Researcher: The target is a putative zinc-finger domain-containing protein from Chitinibacteraceae: MANCKTVSKLLSDALDRPLSPNEWLAVHAHLPLCAGCRNFRQQLRVLRQAGHRLRDGDLPDDPPAAD

The starting nanobody, numbered sequentially along its chain, is: QVQLQESGGGLVQAGGSLTLSCAVSGLTISEYVNGWFRQAPGKEREFVAAIFDEDGPTYYTDSVKGRFTISRDNAKNTVFLQMNSLKPEDTAVYYCAAWSYDPLDSSDYDDDYVYWGQGTQVTVSS

Folding the sequences together gives this model.
Amino acid sequence: MANCKTVSKLLSDALDRPLSPNEWLAVHAHLPLCAGCRNFRQQLRVLRQAGHRLRDGDLPDDPPAAD
Amino acid sequence: QVQLQESGGGLVQAGGSLTLSCAVSGLTISEYVNGWFRQAPGKEREFVAAIFDEDGPTYYTDSVKGRFTISRDNAKNTVFLQMNSLKPEDTAVYYCAAWSYDPLDSSDYDDDYVYWGQGTQVTVSS
């Protein structure tokens, strides 16, 4: 049985590794019940997007153009 | 309009069986994860079972494994929960649900939708 603490940990772990099938299924069993965990999932997706932009060469050696 | 309508609840003695049905309109159940949840008096709603595809896979909470079986009939757009060997602790309002996910690691969508039924009461007397 997965709870909010376990699911939040699994969602965070998914930033660094693929979840196993059982882990993925446990997340799906919990997310319909918990708006907080759904909101946390959305925040992690935003963070992942930001991380991808940094890795893809949005480096701060020159400031971006003003427009 | 999406509507999920549960039926088949009732009063049953311990050790008995019930079959719950969830008739769905307004969406095609095969495009969603389908599941059952339950809420006992004074408790939080909890996960019971899910089915991810026509022939599985299926997933069950530990307390119902081996006793409950989720299935669906895509032609009738209906989800079922077969409940055998019922126990007094199975007493709850049972809700069907349909939801879809984007995988966490591959999509920028925010299109998680959870559709709920109104619930059907299951009471198991000892």

Modeller: All structures and binding outcomes here are computed, not measured.

Researcher: What does D102E in the binder's CDR3 do?

Modeller: Predicted affinity holds level, so D102 stays. The aspartate forms a salt bridge with target R45, whereas the longer glutamate only grazes target R41. Binder Y101 meanwhile gains contact with target W24, which may offset the lost bridge.

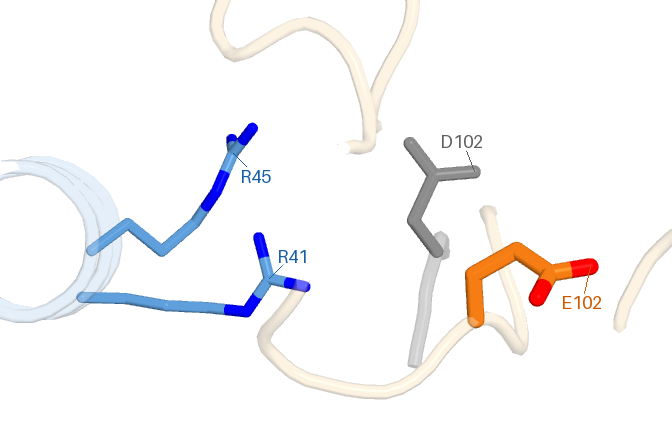
D102E near target R41 and R45, with the old side chain gray, the new one orange and target residues blue. In every panel, a dashed line is a polar contact in that particular model; the text goes by what most predictions agree on, which may be fewer bonds.

Researcher: And F52K, in CDR2?

Modeller: Predicted affinity rises, making this the best design so far. Phenylalanine lies against target L25 and H28, while lysine meets target W24, as binder V33 and Y59 now do too. A positive charge can interact favorably with a tryptophan ring. That and the new packing may outweigh the losses, which include binder W99's hydrogen bond to the target H28 backbone.

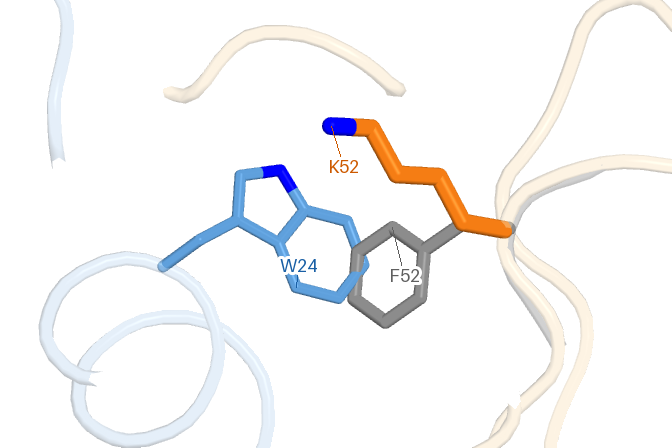
F52K beside target W24, with the old binder laid onto the new pose.

Researcher: With that lysine carried forward, what about K52V?

Modeller: Predicted affinity falls, and lysine stays. Valine still touches target W24, and CDR3 adds contacts with target R38 and R41. The contacts alone don't explain the drop, though valine lacks lysine's reach and charge.

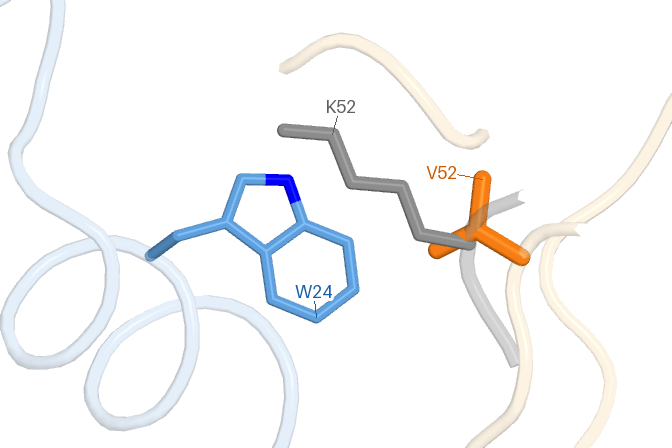
K52V next to target W24.

Researcher: How does K52G+L104V+S106N fare?

Modeller: It lowers predicted affinity and is dropped. None of the new residues keeps a steady hold on the target. Position 52 leaves target W24, and position 104 in CDR3 gives up target A14, L15, L44 and R45. The pose shifts, and binder W99 loses a hydrogen bond to target H28. Shortening the contacting side chains probably hurts, but the blame can't be divided.

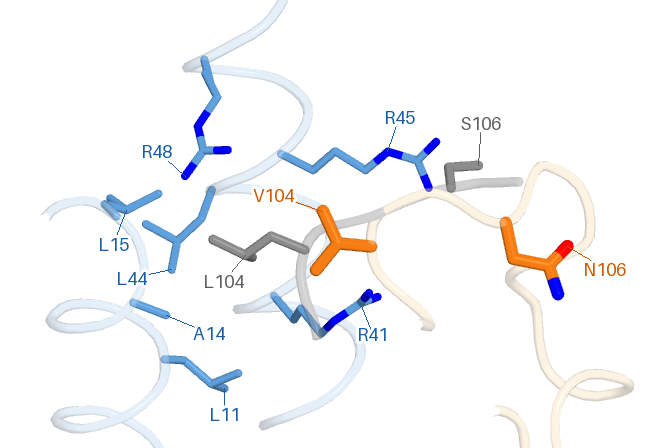
L104V+S106N with target L11, A14, L15, R41, L44, R45 and R48.

Researcher: What comes of Y59V+D105Q+S106E?

Modeller: Predicted affinity falls, so none is kept. In CDR2, tyrosine spans target W24 and L25, but the smaller valine reaches only L25. In CDR3, position 105 loses a backbone hydrogen bond to target R41, and Q105 and E106 merely skim the surface. Reduced cover of W24 is one possible cause among these.

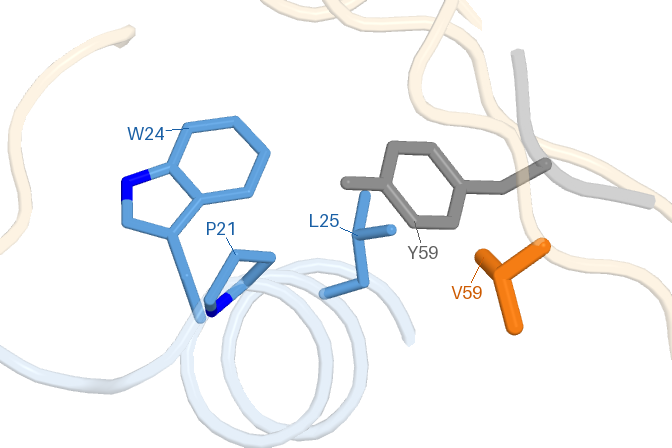
Y59V near target P21, W24 and L25.

Researcher: What happens with K52M?

Modeller: Predicted affinity falls, and K52 remains. Methionine rests against target W24 as lysine does, with no contact changes elsewhere. Since it is similarly long and flexible but neutral, this step suggests that lysine's charge matters.

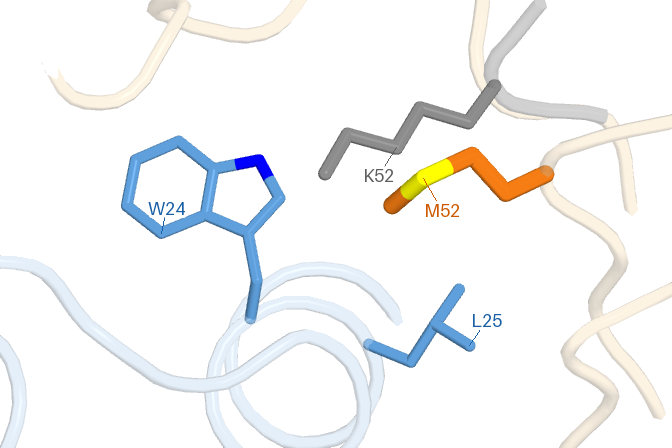
K52M beside target W24 and L25.

Researcher: And D111T in CDR3?

Modeller: Predicted affinity is about the same, so the change is left behind. Aspartate has no stable contact, and threonine only brushes target Q42 and R45. Elsewhere, gains and losses seem to balance: a backbone hydrogen bond to target R41 passes from binder P103 to S100, and binder V114 gains target R38 as binder L104 loses target R45.

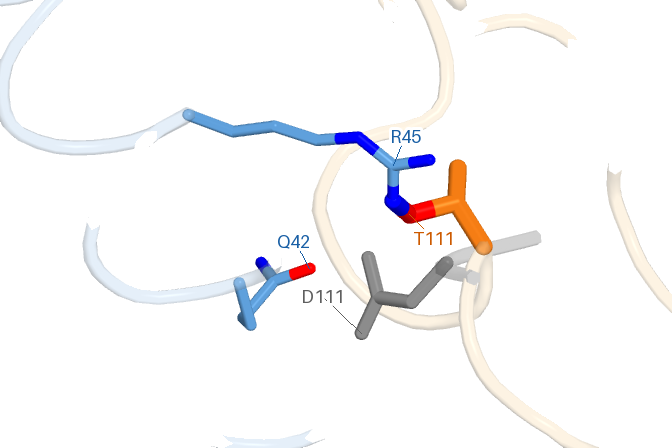
D111T near target Q42 and R45.

Researcher: What does P103I do in the same loop?

Modeller: It leaves predicted affinity steady and isn't adopted. Isoleucine reaches target V27 and H28, while binder D102 takes over the backbone hydrogen bond to target R41. However, binder F47 loses target L25 and binder Y59 loses target W24, so the added packing may be paid for elsewhere.

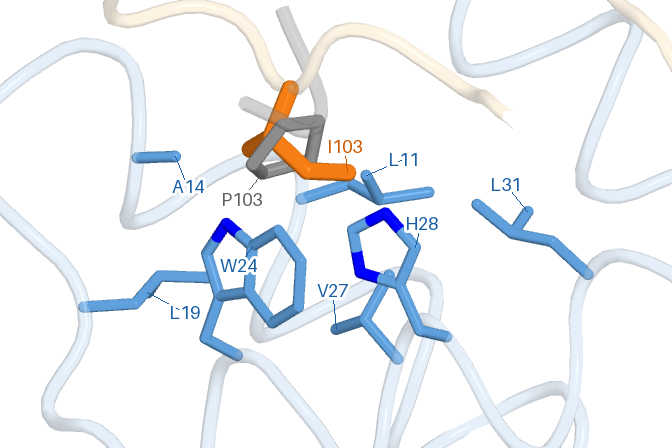
P103I among target residues including W24, V27, H28 and L31.

Researcher: How about V114Q, near the end of CDR3?

Modeller: Predicted affinity hardly moves, and valine stays. Glutamine trades contact with target P32 for R38. Binder Y101 picks up target L31, P32 and R38, while binder P103 loses its backbone bond to target R41. The contacts are redistributed without evident benefit.

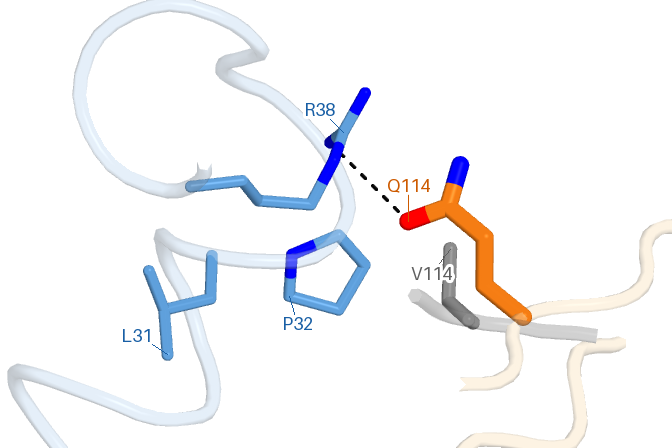
V114Q with target L31, P32 and R38.

Researcher: What is the result of K52L?

Modeller: A fall in predicted affinity, so lysine is retained. Leucine still meets target W24, while CDR3 gains contacts with target R38 and Q42 and binder L104 loses target R45. As with valine and methionine, hydrophobic contact seems unable to replace what lysine offers.

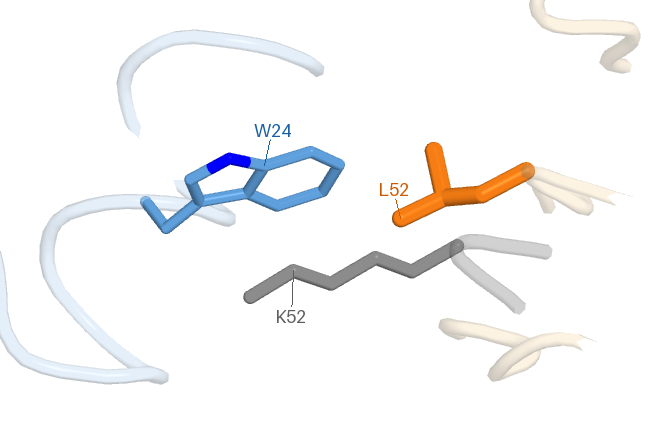
K52L against target W24.

Researcher: And Y59F+D105Y+D111Q together?

Modeller: Predicted affinity is essentially unchanged, and the best design so far stands. Phenylalanine keeps target W24 and L25 and adds P21, hinting that the ring at binder position 59 matters more than the hydroxyl. Y105 has no lasting contact, and Q111 just grazes target Q42. Backbone bonds from positions 103 and 105 to target R41 disappear without a net penalty.

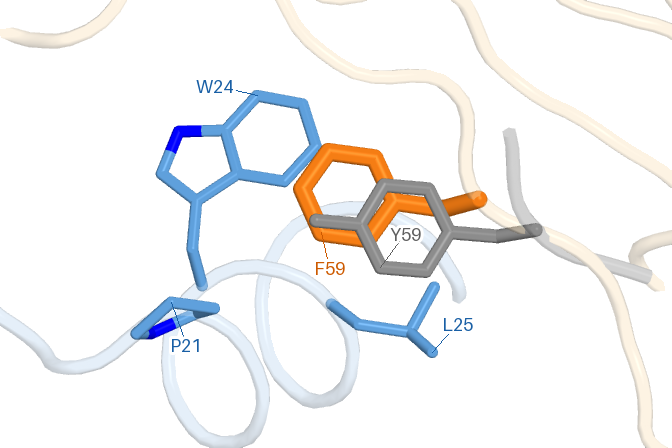
Y59F beside target P21, W24 and L25.

Researcher: What about S106W in CDR3?

Modeller: Predicted affinity falls, so serine stays. Tryptophan settles against target R45, which serine only brushes, and binder L104 loses that residue. The bulky ring may disturb the loop, but L104 loses the same contact in neutral steps, so the cause is unclear.

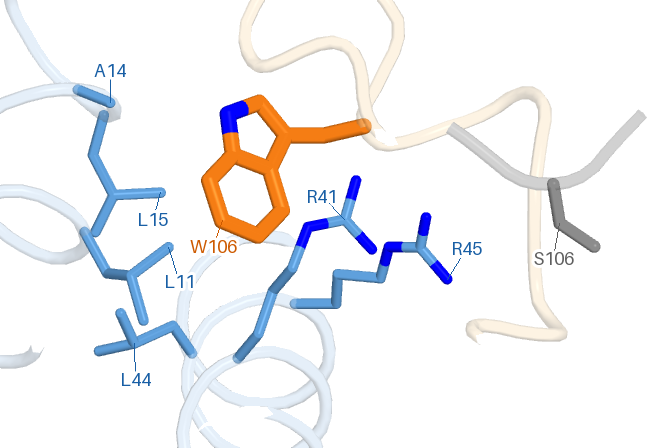
S106W near target L15, R41, L44 and R45, with the old binder laid onto the new pose.

Researcher: How does P103L+L104D+D111F turn out?

Modeller: Predicted affinity rises, and all three changes are carried forward. Binder L103 takes over the nonpolar patch at target A14 and L15 from L104, and also touches target R41. D104 forms a salt bridge with target R48. F111 lies along target R41, Q42 and R45, where an aromatic ring suits the arginines' long chains and flat charged ends. Binder S100 and Y101 also gain backbone hydrogen bonds to R41. The loop appears to keep hydrophobic cover while adding a charge pair, though no single change can take the credit.

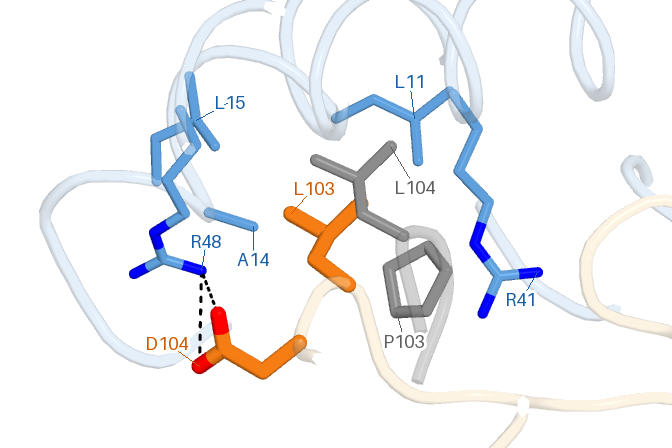
P103L+L104D with target L11, A14, L15, R41 and R48, the old binder laid onto the new pose.

Researcher: On that design, what does V114L do?

Modeller: Predicted affinity stays level, and V114 is kept. Both side chains touch target P32 and R38, so the larger one finds no new partner. Some other contacts slip, including binder L103 with target L15, at no clear cost.

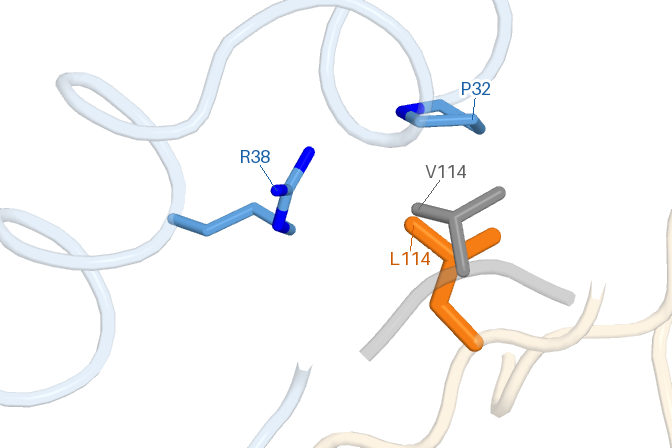
V114L beside target P32 and R38.

Researcher: And Y59W+W99D+D104S?

Modeller: Predicted affinity falls, and the set is discarded. W59 gains a hydrogen bond to the target P21 backbone, but binder V33 and K52 lose target W24. In CDR3, the small, charged D99 doesn't reproduce tryptophan's packing against target H28 and P32, and S104 forfeits the salt bridge to target R48. Any of these losses could contribute.

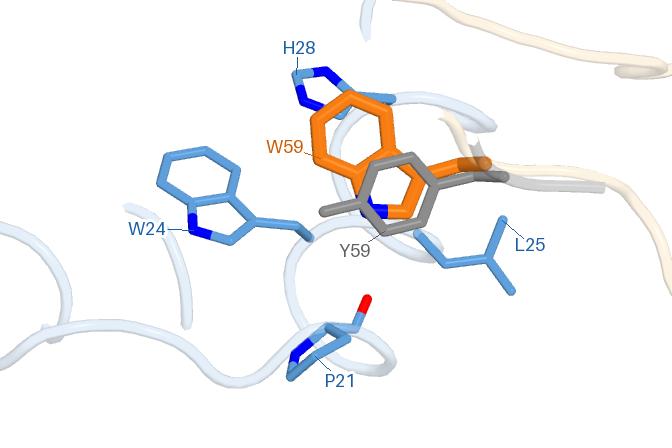
Y59W with target P21, W24, L25 and H28.

Researcher: What does Y101P in CDR3 give?

Modeller: A rise in predicted affinity, so it joins the best design so far. Both residues make a backbone hydrogen bond to target R41, and binder D112 loses its packing against target R38, so the contacts don't explain the gain. Proline restricts the backbone and might steady the loop in a suitable shape.

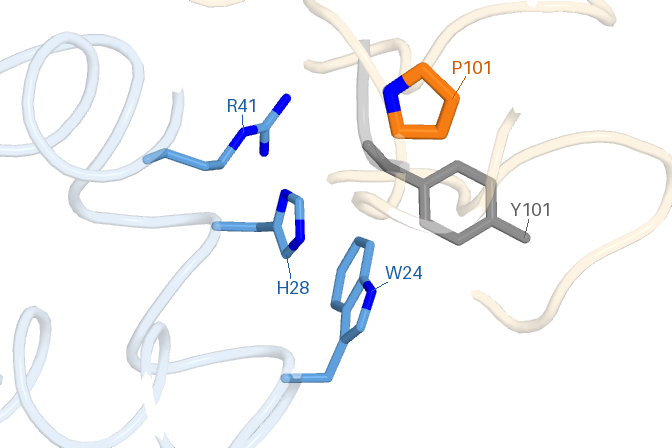
Y101P near target W24, H28 and R41.

Researcher: And K52W?

Modeller: Predicted affinity falls sharply, and lysine stays. Tryptophan still touches target W24, but binder A50 loses that contact, and binder P101's backbone bond switches from target R41 to H28. The large ring may crowd this region as well as removing the charge.

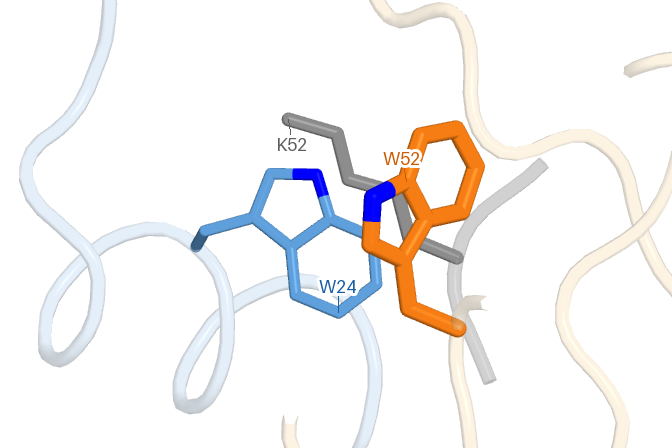
K52W next to target W24.

Researcher: Which design is best overall?

Modeller: The one carrying F52K+Y101P+P103L+L104D+D111F. Its predicted affinity is far above the start's, with moderate confidence in the modelled interface. Its sequence is: QVQLQESGGGLVQAGGSLTLSCAVSGLTISEYVNGWFRQAPGKEREFVAAIKDEDGPTYYTDSVKGRFTISRDNAKNTVFLQMNSLKPEDTAVYYCAAWSPDLDDSSDYDFDYVYWGQGTQVTVSS

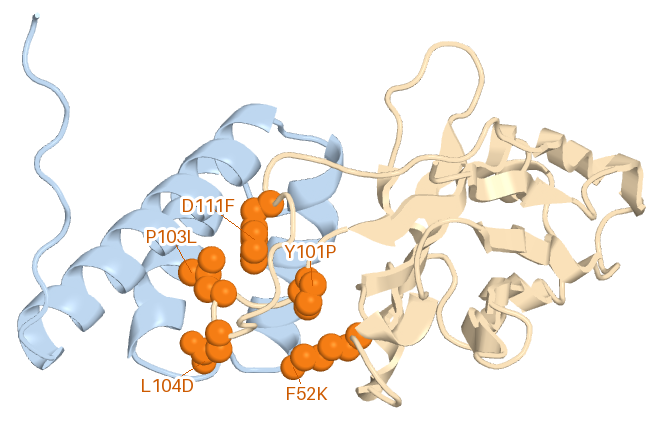
The whole final complex, with the target pale blue, the binder pale orange and side chains that differ from the start as orange spheres.

Researcher: So what does this target want from a binder?

Modeller: Around target W24 and L25, the predictions favor lysine at binder position 52 and probably a tyrosine or phenylalanine ring at 59, supported by V33, F47 and A50. Binder W99 covers target H28 and P32, while framework F37, R45 and W116 meet the target's P32 and L33 patch.

In CDR3, they favor proline at 101, with the backbone there hydrogen bonding to target R41. They also favor, as a set, leucine at 103 against target L15, an acid at 104 facing target R48, and an aromatic ring at 111 along target R41, Q42 and R45. Position 114 tolerates valine, leucine or glutamine.

They disfavor hydrophobic replacements for binder K52, especially tryptophan, and tryptophan at 106. Shrinking the rings at 59 and 99, or leaving 104 without a partner, also looks unfavorable, though that evidence comes only from combined changes.